# A nanobody against a DUF3848 domain-containing protein

The target is a DUF3848 domain-containing protein from Bacillota.

Target sequence: MNYQEYRQSLNQRLTDKVQRELSSFREEMQAKTPQEIYDAAYQIAMKNEIADCFSNADYSPQAAKAFMKSPNLLQDVYEEWLGREDSHMDELRQTIADFKSYMVKTEKILSGKER

Starting nanobody, numbered sequentially along the chain: ELQLVESGGGLVQAGGSLTVSCAASGFIFSSFNVGWSRQAPGKERELVAMIDGRGYTWYADTVEGRFTISRDNAKNTLYLQMNSLKPEDTAMYYCVAIEDSDDDSPDDPPEYWGQGTQVTVSG

Predicted structure:
């Protein structure tokens, strides 16, 4: 079917685009000092995750074309991700709260307050 | 009723050029993705080029740089300019129209075909 050929081809081009952008970013990082790389650790991790999300992409032709218009889609998605930090931090805060509860319970057991 | 009628096919020597056309009627031309699919004897169909209502063009790797797709929405006409033709470009060329749709549809959009025009590249 022509539609599926078109859809699959556009998604492959989108995946290839994101992979080229990731490769360029990796080359940029390799030219930086150890301190600069350390300070970019979150960006490095997130851009790898974003690229992985696109590796199995199956968007409509309209969506794939819209994404491909961006000169640096990887960067655009990363910046959009940063704008959503509240929901990420909420999950982290809940994780800390849960672990705090575990640690307090464990401390009571070790101090002999098991009753 | 939706109709697609191709024209402009013929015999051309390798390295030559040819333009095929597709006249469309019975639908809102500007709201369809339109393009060309080809089939050589004994081979699977190959999508060659597509152009959407906003002018975004797509080409298969086998023809990119040699073929140019265009549309004239005022005349409801689709064109394929084929340059630097090779014997492997010999095929029946079909005009195709695919109704534009978004991600929310569970099914492929409707797809319409012309009867085809033969392009034969010799040499």
């Amino acid at each position: 079917m022509n539609y599926q050929e078109y859809r699959q081809s556009l998604n492959q081009r989108l995946t290839d685009k994101v992979q080229r952008e990731l490769s360029s970013f990796r080359e940029e990082m390799q030219a930086k000092t150890p301190q600069e790389i350390y300070d970019a650790a979150y960006q490095i991790a997130m851009k790898n995750e974003i690229a992985d999300c696109f590796s199995n992409a199956d968007y409509s032709p309209q969506a794939a074309k819209a994404f491909m218009k961006s000169p640096n889609l990887l960067q655009d998605v990363y910046e959009e991700w940063l704008g959503r930090e509240d929901s990420h931090m909420d999950e982290l805060r809940q994780t800390i709260a849960d672990f705090k509860s575990y640690m307090v319970k464990t401390e009571k057991i070790l101090s002999g307050k098991e009753r | 009723e939706l109709q697609l009628v191709e024209s402009g096919g013929g015999l051309v020597q390798a390295g030559g050029s040819l333009t095929v056309s597709c006249a469309a009627s019975g639908f809102i031309f500007s709201s369809f993705n339109v393009g060309w699919s080809r089939q050589a004897p004994g081979k699977e169909r190959e999508l060659v080029a597509m152009i959407d209502g906003r002018g975004y063009t797509w080409y298969a790797d086998t023809v990119e740089g040699r073929f140019t797709i265009s549309r004239d929405n005022a005349k409801n006409t689709l064109y394929l300019q084929m340059n630097s033709l090779k014997p492997e470009d010999t095929a029946m060329y079909y005009c195709v129209a695919i109704e534009d749709s978004d991600d929310d549809s569970p099914d492929d959009p409707p797809e319409y075909w012309g009867q085809g025009t033969q392009v034969t590249v010799s040499g």

Every structure and binding outcome here is predicted, and none has been measured.

## CDR2 and CDR3

Trial 1 makes I98Y and D100Q in CDR3, giving a much poorer predicted binder than the start. In the starting design, Ile98 rests against target Asn2 and Tyr3, and binder Asp100 hydrogen-bonds to target Gln62. The variant cannot be placed reliably. Tyrosine may be too bulky here, but the two changes cannot be judged separately.

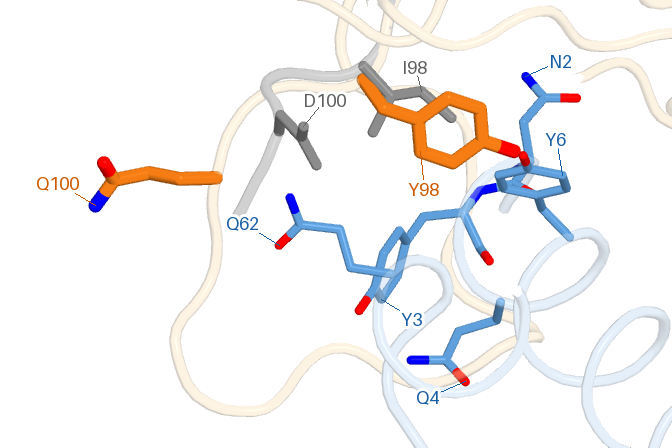
I98Y and D100Q overlaid on the earlier pose near target Asn2, Tyr3 and Gln62, with old side chains gray, new ones orange and target residues blue. Here and below, any dashes link polar atoms that lie close in one sampled model; the text counts only contacts that most of the models share.

Trial 2 combines D52S in CDR2 with D100T and S101D in CDR3, and the modelled interaction gets much weaker. No dependable binding pose emerges. Serine cannot keep the salt bridge from binder Asp52 to target Lys65, which is one plausible cost, though the other changes also alter residues beside target Gln62.

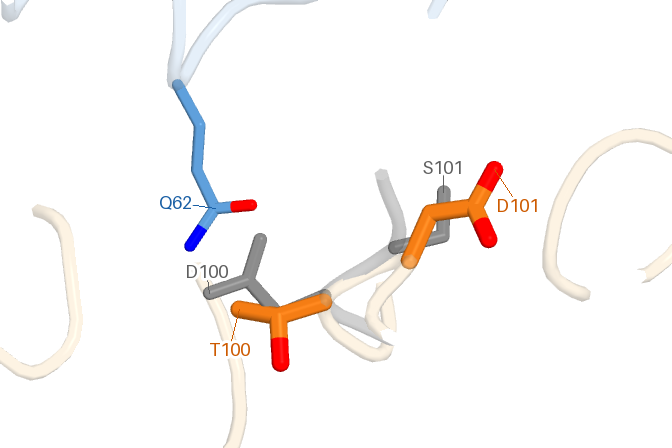
D100T and S101D overlaid on the earlier pose beside target Gln62.

Trial 3 makes Y56D in CDR2, and the modelled interaction gets stronger. Binder Tyr56 lies against target Leu10 and Lys65, whereas Asp56 forms a salt bridge with target Lys69. A negative charge appears to suit these lysines better than an aromatic ring does. This variant becomes the running best.

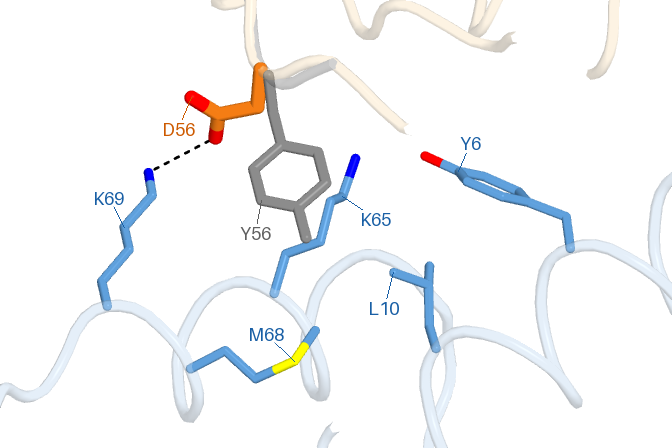
Y56D with target Leu10, Lys65 and Lys69.

Trial 4 adds I98V and D107T in CDR3, and the result is a much poorer predicted binder. In the running best, Ile98 touches target Asn2 and Tyr3, while binder Asp107 has no consistent partner. The variant's placement is too uncertain for contacts to explain the drop.

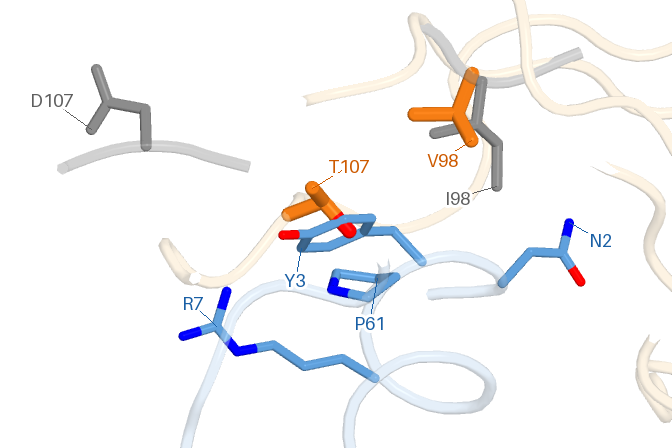
I98V and D107T overlaid on the earlier pose, with target Asn2, Tyr3 and Arg7.

In trial 5, I98V alone weakens the modelled interaction. The shorter valine still reaches target Tyr3 but no longer Asn2, suggesting looser packing. Hydrogen bonding to target Ser60 also shifts from binder Asp103 to Asp104. The decline is smaller than in trial 4, so D107T seems to add harm in that setting.

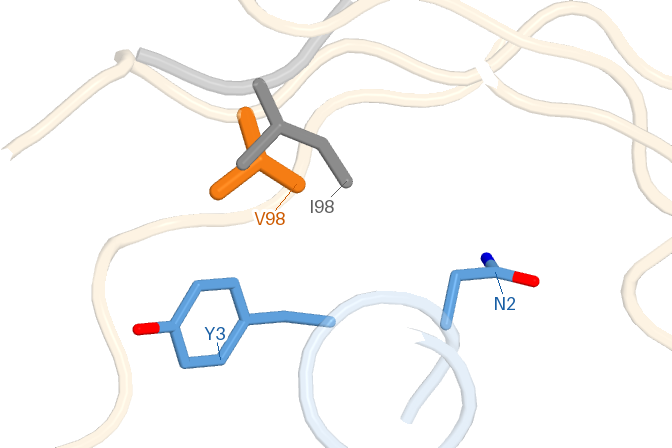
I98V beside target Asn2 and Tyr3.

Trial 6 pairs W58M in CDR2 with D102S in CDR3 and yields a poorer predicted binder. Like tryptophan, methionine covers the target's helical residues Tyr6, Ser9, Leu10 and Arg13, but it lacks the ring NH and loses the hydrogen bond to Ser9. The salt bridge from binder Asp61 to target Arg13 also disappears. Either loss may matter, while binder residue 102 only grazes the target before and after.

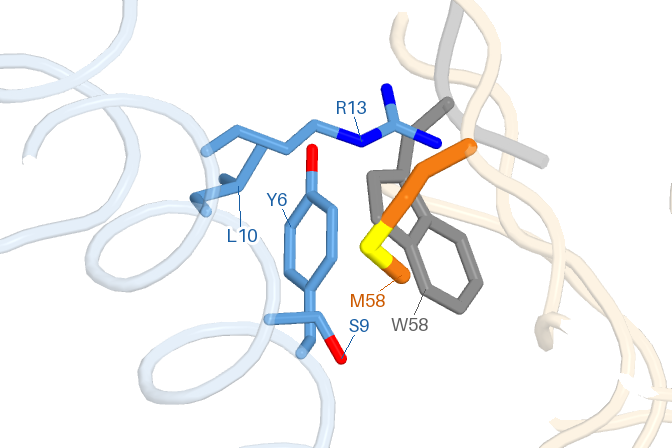
W58M against target Tyr6, Ser9, Leu10 and Arg13.

Trial 7 brings together R54Y in CDR2 and I98T and D103R in CDR3, and the modelled interaction gets much weaker. Replacing binder Arg54 removes a positive charge near target Lys65 and Lys69. However, threonine offers target Tyr3 less nonpolar surface, and binder Asp103, which hydrogen-bonds to target Ser60, is gone. With no trustworthy pose, these remain possible causes only.

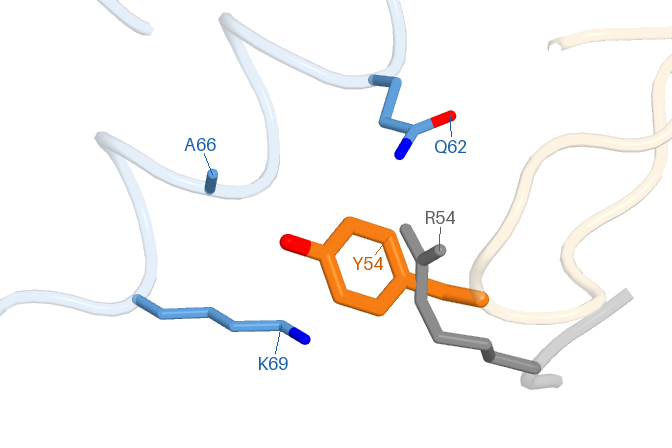
R54Y with target Gln62, Ala66 and Lys69.

With R54K and I98G, trial 8 is a much poorer predicted binder. Lysine keeps the positive charge near the target's lysines, and glycine removes the side chain that meets target Asn2 and Tyr3. A cavity or a floppier loop could be responsible, but the complex is not modelled with confidence.

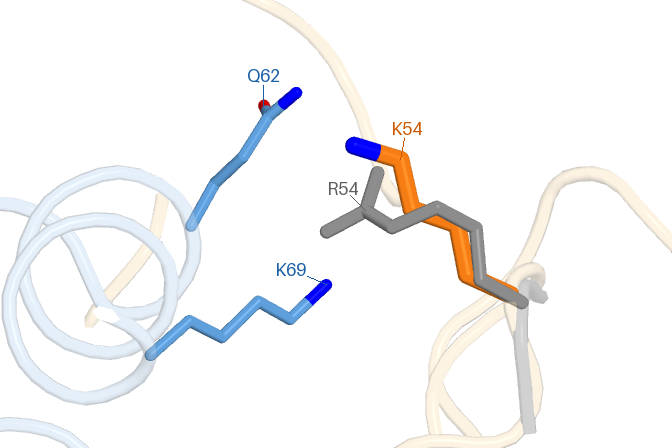
R54K overlaid on the earlier pose near target Gln62 and Lys69.

## Around target Tyr6 and the middle of CDR3

Trial 9 makes N33I in CDR1, and the modelled interaction stays about the same. Binder Asn33 only brushes target Lys65, whereas isoleucine settles against target Tyr6. Lost hydrogen bonds, from binder Ser101 to target Tyr3 and binder Asp103 to target Ser60, may offset that gain. The running best still carries only Y56D.

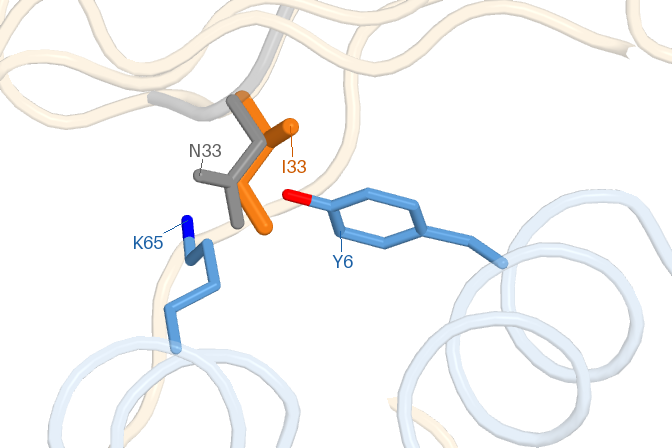
N33I with target Tyr6 and Lys65.

Trial 10 makes W58F in CDR2 and P109V in CDR3, weakening the modelled interaction. Valine keeps proline's contact with target Tyr3, although hydrogen bonds rearrange elsewhere in CDR3. Phenylalanine covers the same helical surface as tryptophan but cannot hydrogen-bond to target Ser9. Trial 6 shares that loss, which suggests the bond is useful, though neither trial isolates it.

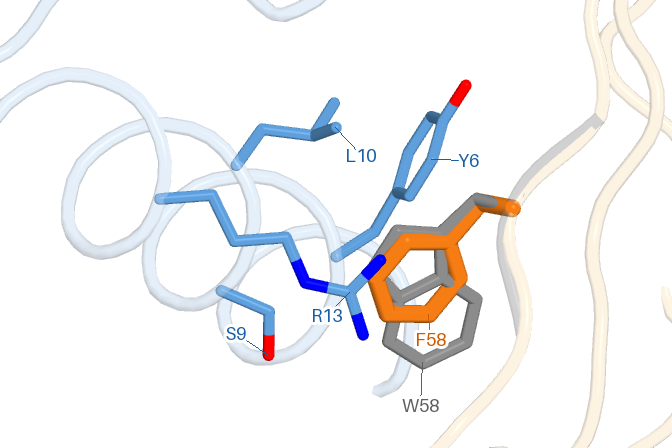
W58F against target Tyr6, Ser9, Leu10 and Arg13.

Trial 11 combines N33I with P106N and D107T in CDR3 and is a better predicted binder. Binder Ile33 again meets target Tyr6. Neither old CDR3 residue has a consistent partner, but Asn106 makes a backbone hydrogen bond to target Tyr3, and binder Thr107 skims target Tyr3, Gln4, Arg7 and Asp58. Binder Asp100 and Asp102 engage target Gln62, while the Ser101 and Asp103 hydrogen bonds are lost as in trial 9. Since N33I alone is neutral, removing a rigid proline and a charge may help by letting the loop resettle. All three changes enter the running best.

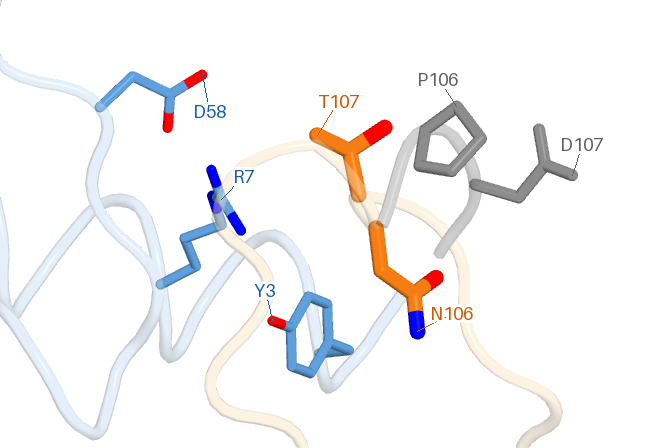
P106N and D107T near target Tyr3, Arg7 and Asp58, with the old binder overlaid on the new pose.

Trial 12 makes D102P and D104L in CDR3, and the modelled interaction gets weaker. In the running best, Asp102 leans on target Gln62, while binder Asp104 touches target Tyr59 and hydrogen-bonds to Ser60 and, through its backbone, Arg7. Neither replacement holds a lasting contact, and binder Asp100 also lets go of target Gln62. This patch seems to favor polar partners.

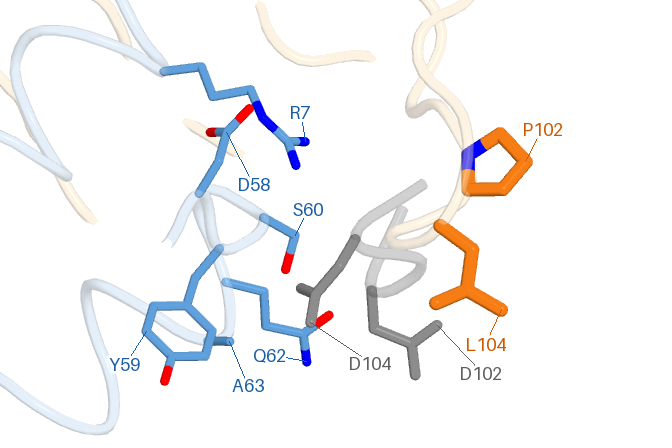
D102P and D104L with target Arg7, Tyr59, Ser60 and Gln62.

## Around the target's N-terminus

Trial 13 pairs V96I with I98V in CDR3, and the modelled interaction gets stronger. Binder residue 96 goes from grazing target Asn2 to sitting against it, while residue 98 gives up Asn2 and keeps target Tyr3. Because I98V alone hurts an earlier design, the longer Ile96 may be filling space that Val98 vacates. Elsewhere, binder Asp56 trades its salt bridge with target Lys69 for contact with Lys65, and binder Leu47 leaves target Glu5. Both changes are carried forward.

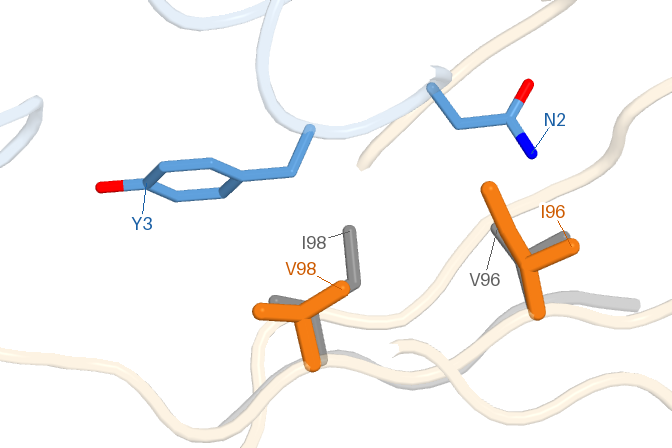
V96I and I98V beside target Asn2 and Tyr3.

Trial 14, with R54Y and V98Q, gives a much poorer predicted binder. Binder Tyr54 removes the like charge near target Lys65 and only brushes Gln62, and binder Gln98 still touches target Tyr3. The contacts do not explain so large a drop, though burying a polar amide in place of valine could be costly.

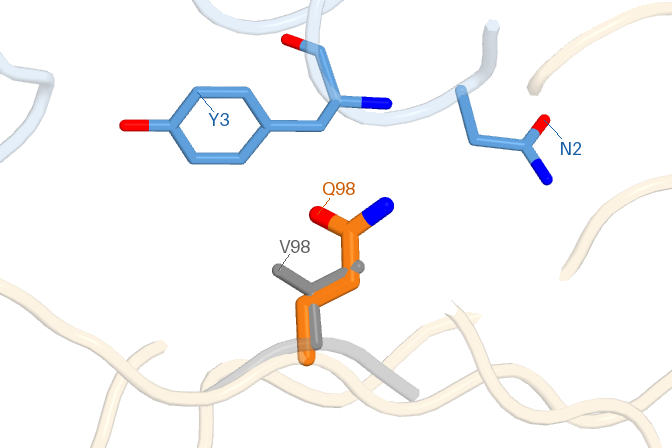
V98Q beside target Asn2 and Tyr3.

In trial 15, P109L and E111S in CDR3 weaken the modelled interaction. Leucine keeps the contact with target Tyr3. Serine still hydrogen-bonds to target Asn2 but loses glutamate's bonds to the backbone of Asn2 and Tyr3. A carboxylate suits the exposed NH groups at the start of a helix, so this loss plausibly contributes. Hydrogen bonds from binder Ser37 to target Asn2, and from binder Thr107 and Asp108 to target Gln4, also vanish.

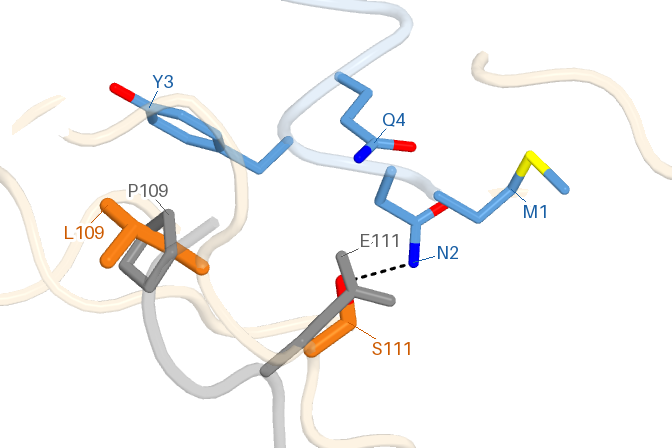
P109L and E111S with target Met1, Asn2, Tyr3 and Gln4.

Trial 16 makes the reversions I96V and T107D, and the modelled interaction gets much weaker. Binder Val96 still touches target Asn2, but Asp107 loses threonine's backbone hydrogen bond to target Gln4. Valines at both 96 and 98 may also underfill the interface, as in trial 5. The restored salt bridge from binder Asp56 to target Lys69 evidently does not compensate.

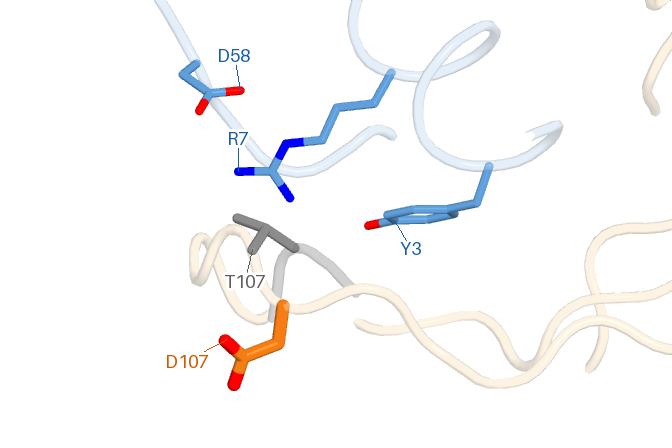
T107D near target Tyr3, Arg7 and Asp58.

Trial 17 combines D52Q in CDR2 with T107M in CDR3, producing a much poorer predicted binder. Neutral glutamine cannot form a salt bridge with target Lys65, and methionine might disturb the loop's backbone bond to target Gln4. The variant has no reliable pose against which to check either idea.

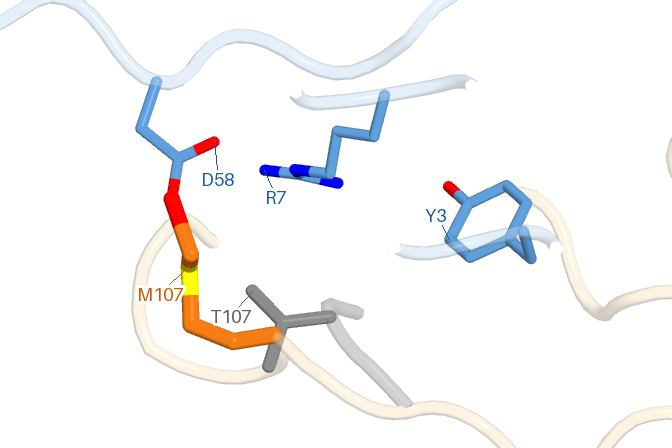
T107M near target Tyr3, Arg7 and Asp58.

Trial 18 makes P109M alone, and the modelled interaction gets weaker. Methionine touches target Tyr3 as proline does, and binder Asn106 and Glu111 even gain contacts, so the contacts do not account for the result. Proline's ring may help hold CDR3 in shape, which would also fit trials 10 and 15.

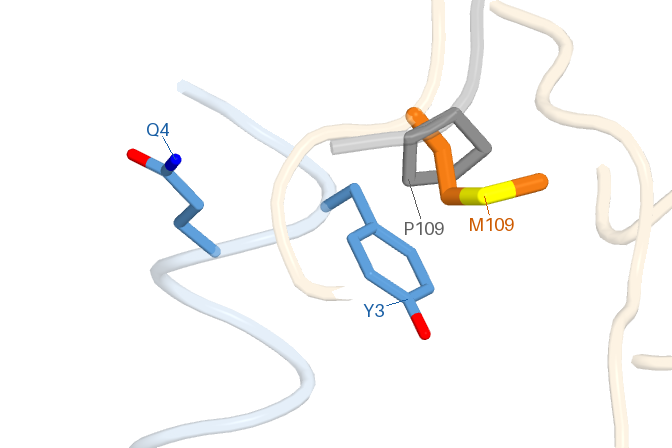
P109M beside target Tyr3 and Gln4.

## The whole interface

The overall best is the trial 13 design, carrying N33I, Y56D, V96I, I98V, P106N and D107T. It is a much better predicted binder than the start, and its interface is modelled with moderate confidence.

Final sequence: ELQLVESGGGLVQAGGSLTVSCAASGFIFSSFIVGWSRQAPGKERELVAMIDGRGDTWYADTVEGRFTISRDNAKNTLYLQMNSLKPEDTAMYYCIAVEDSDDDSNTDPPEYWGQGTQVTVSG

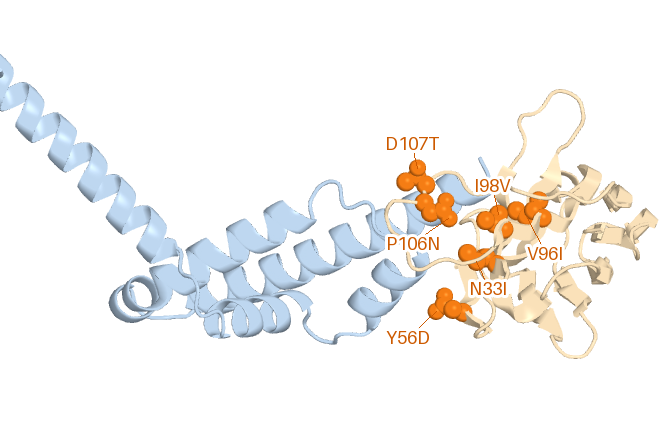
The final complex, with the target pale blue, the binder pale orange and side chains that differ from the start as orange spheres.

At target Asn2 and Tyr3, the predictions favor snug aliphatic packing, best supplied here by binder Ile96 with Val98. They also favor keeping binder Pro109 against Tyr3 and Glu111 at the start of the helix. Along that helix, binder Trp58 offers both a broad ring for target Tyr6 and a hydrogen bond to Ser9, with binder Ile33, Leu47 and Met50 adding nonpolar contact.

Near target Lys65 and Lys69, the predictions favor aspartates at binder positions 52 and 56. In the middle of CDR3 they favor polar residues: Asp100, Asp102 and Asp104 facing target Ser60 and Gln62, and binder Asn106 together with Thr107.

The predictions argue against aromatic, polar or glycine residues at binder position 98, removing the charge at 52, and replacing Trp58, although each of these is tested only alongside other changes. Context matters too: I98V and D107T weaken the modelled interaction in an early design, yet both belong to the best one, where nearby residues have changed with them.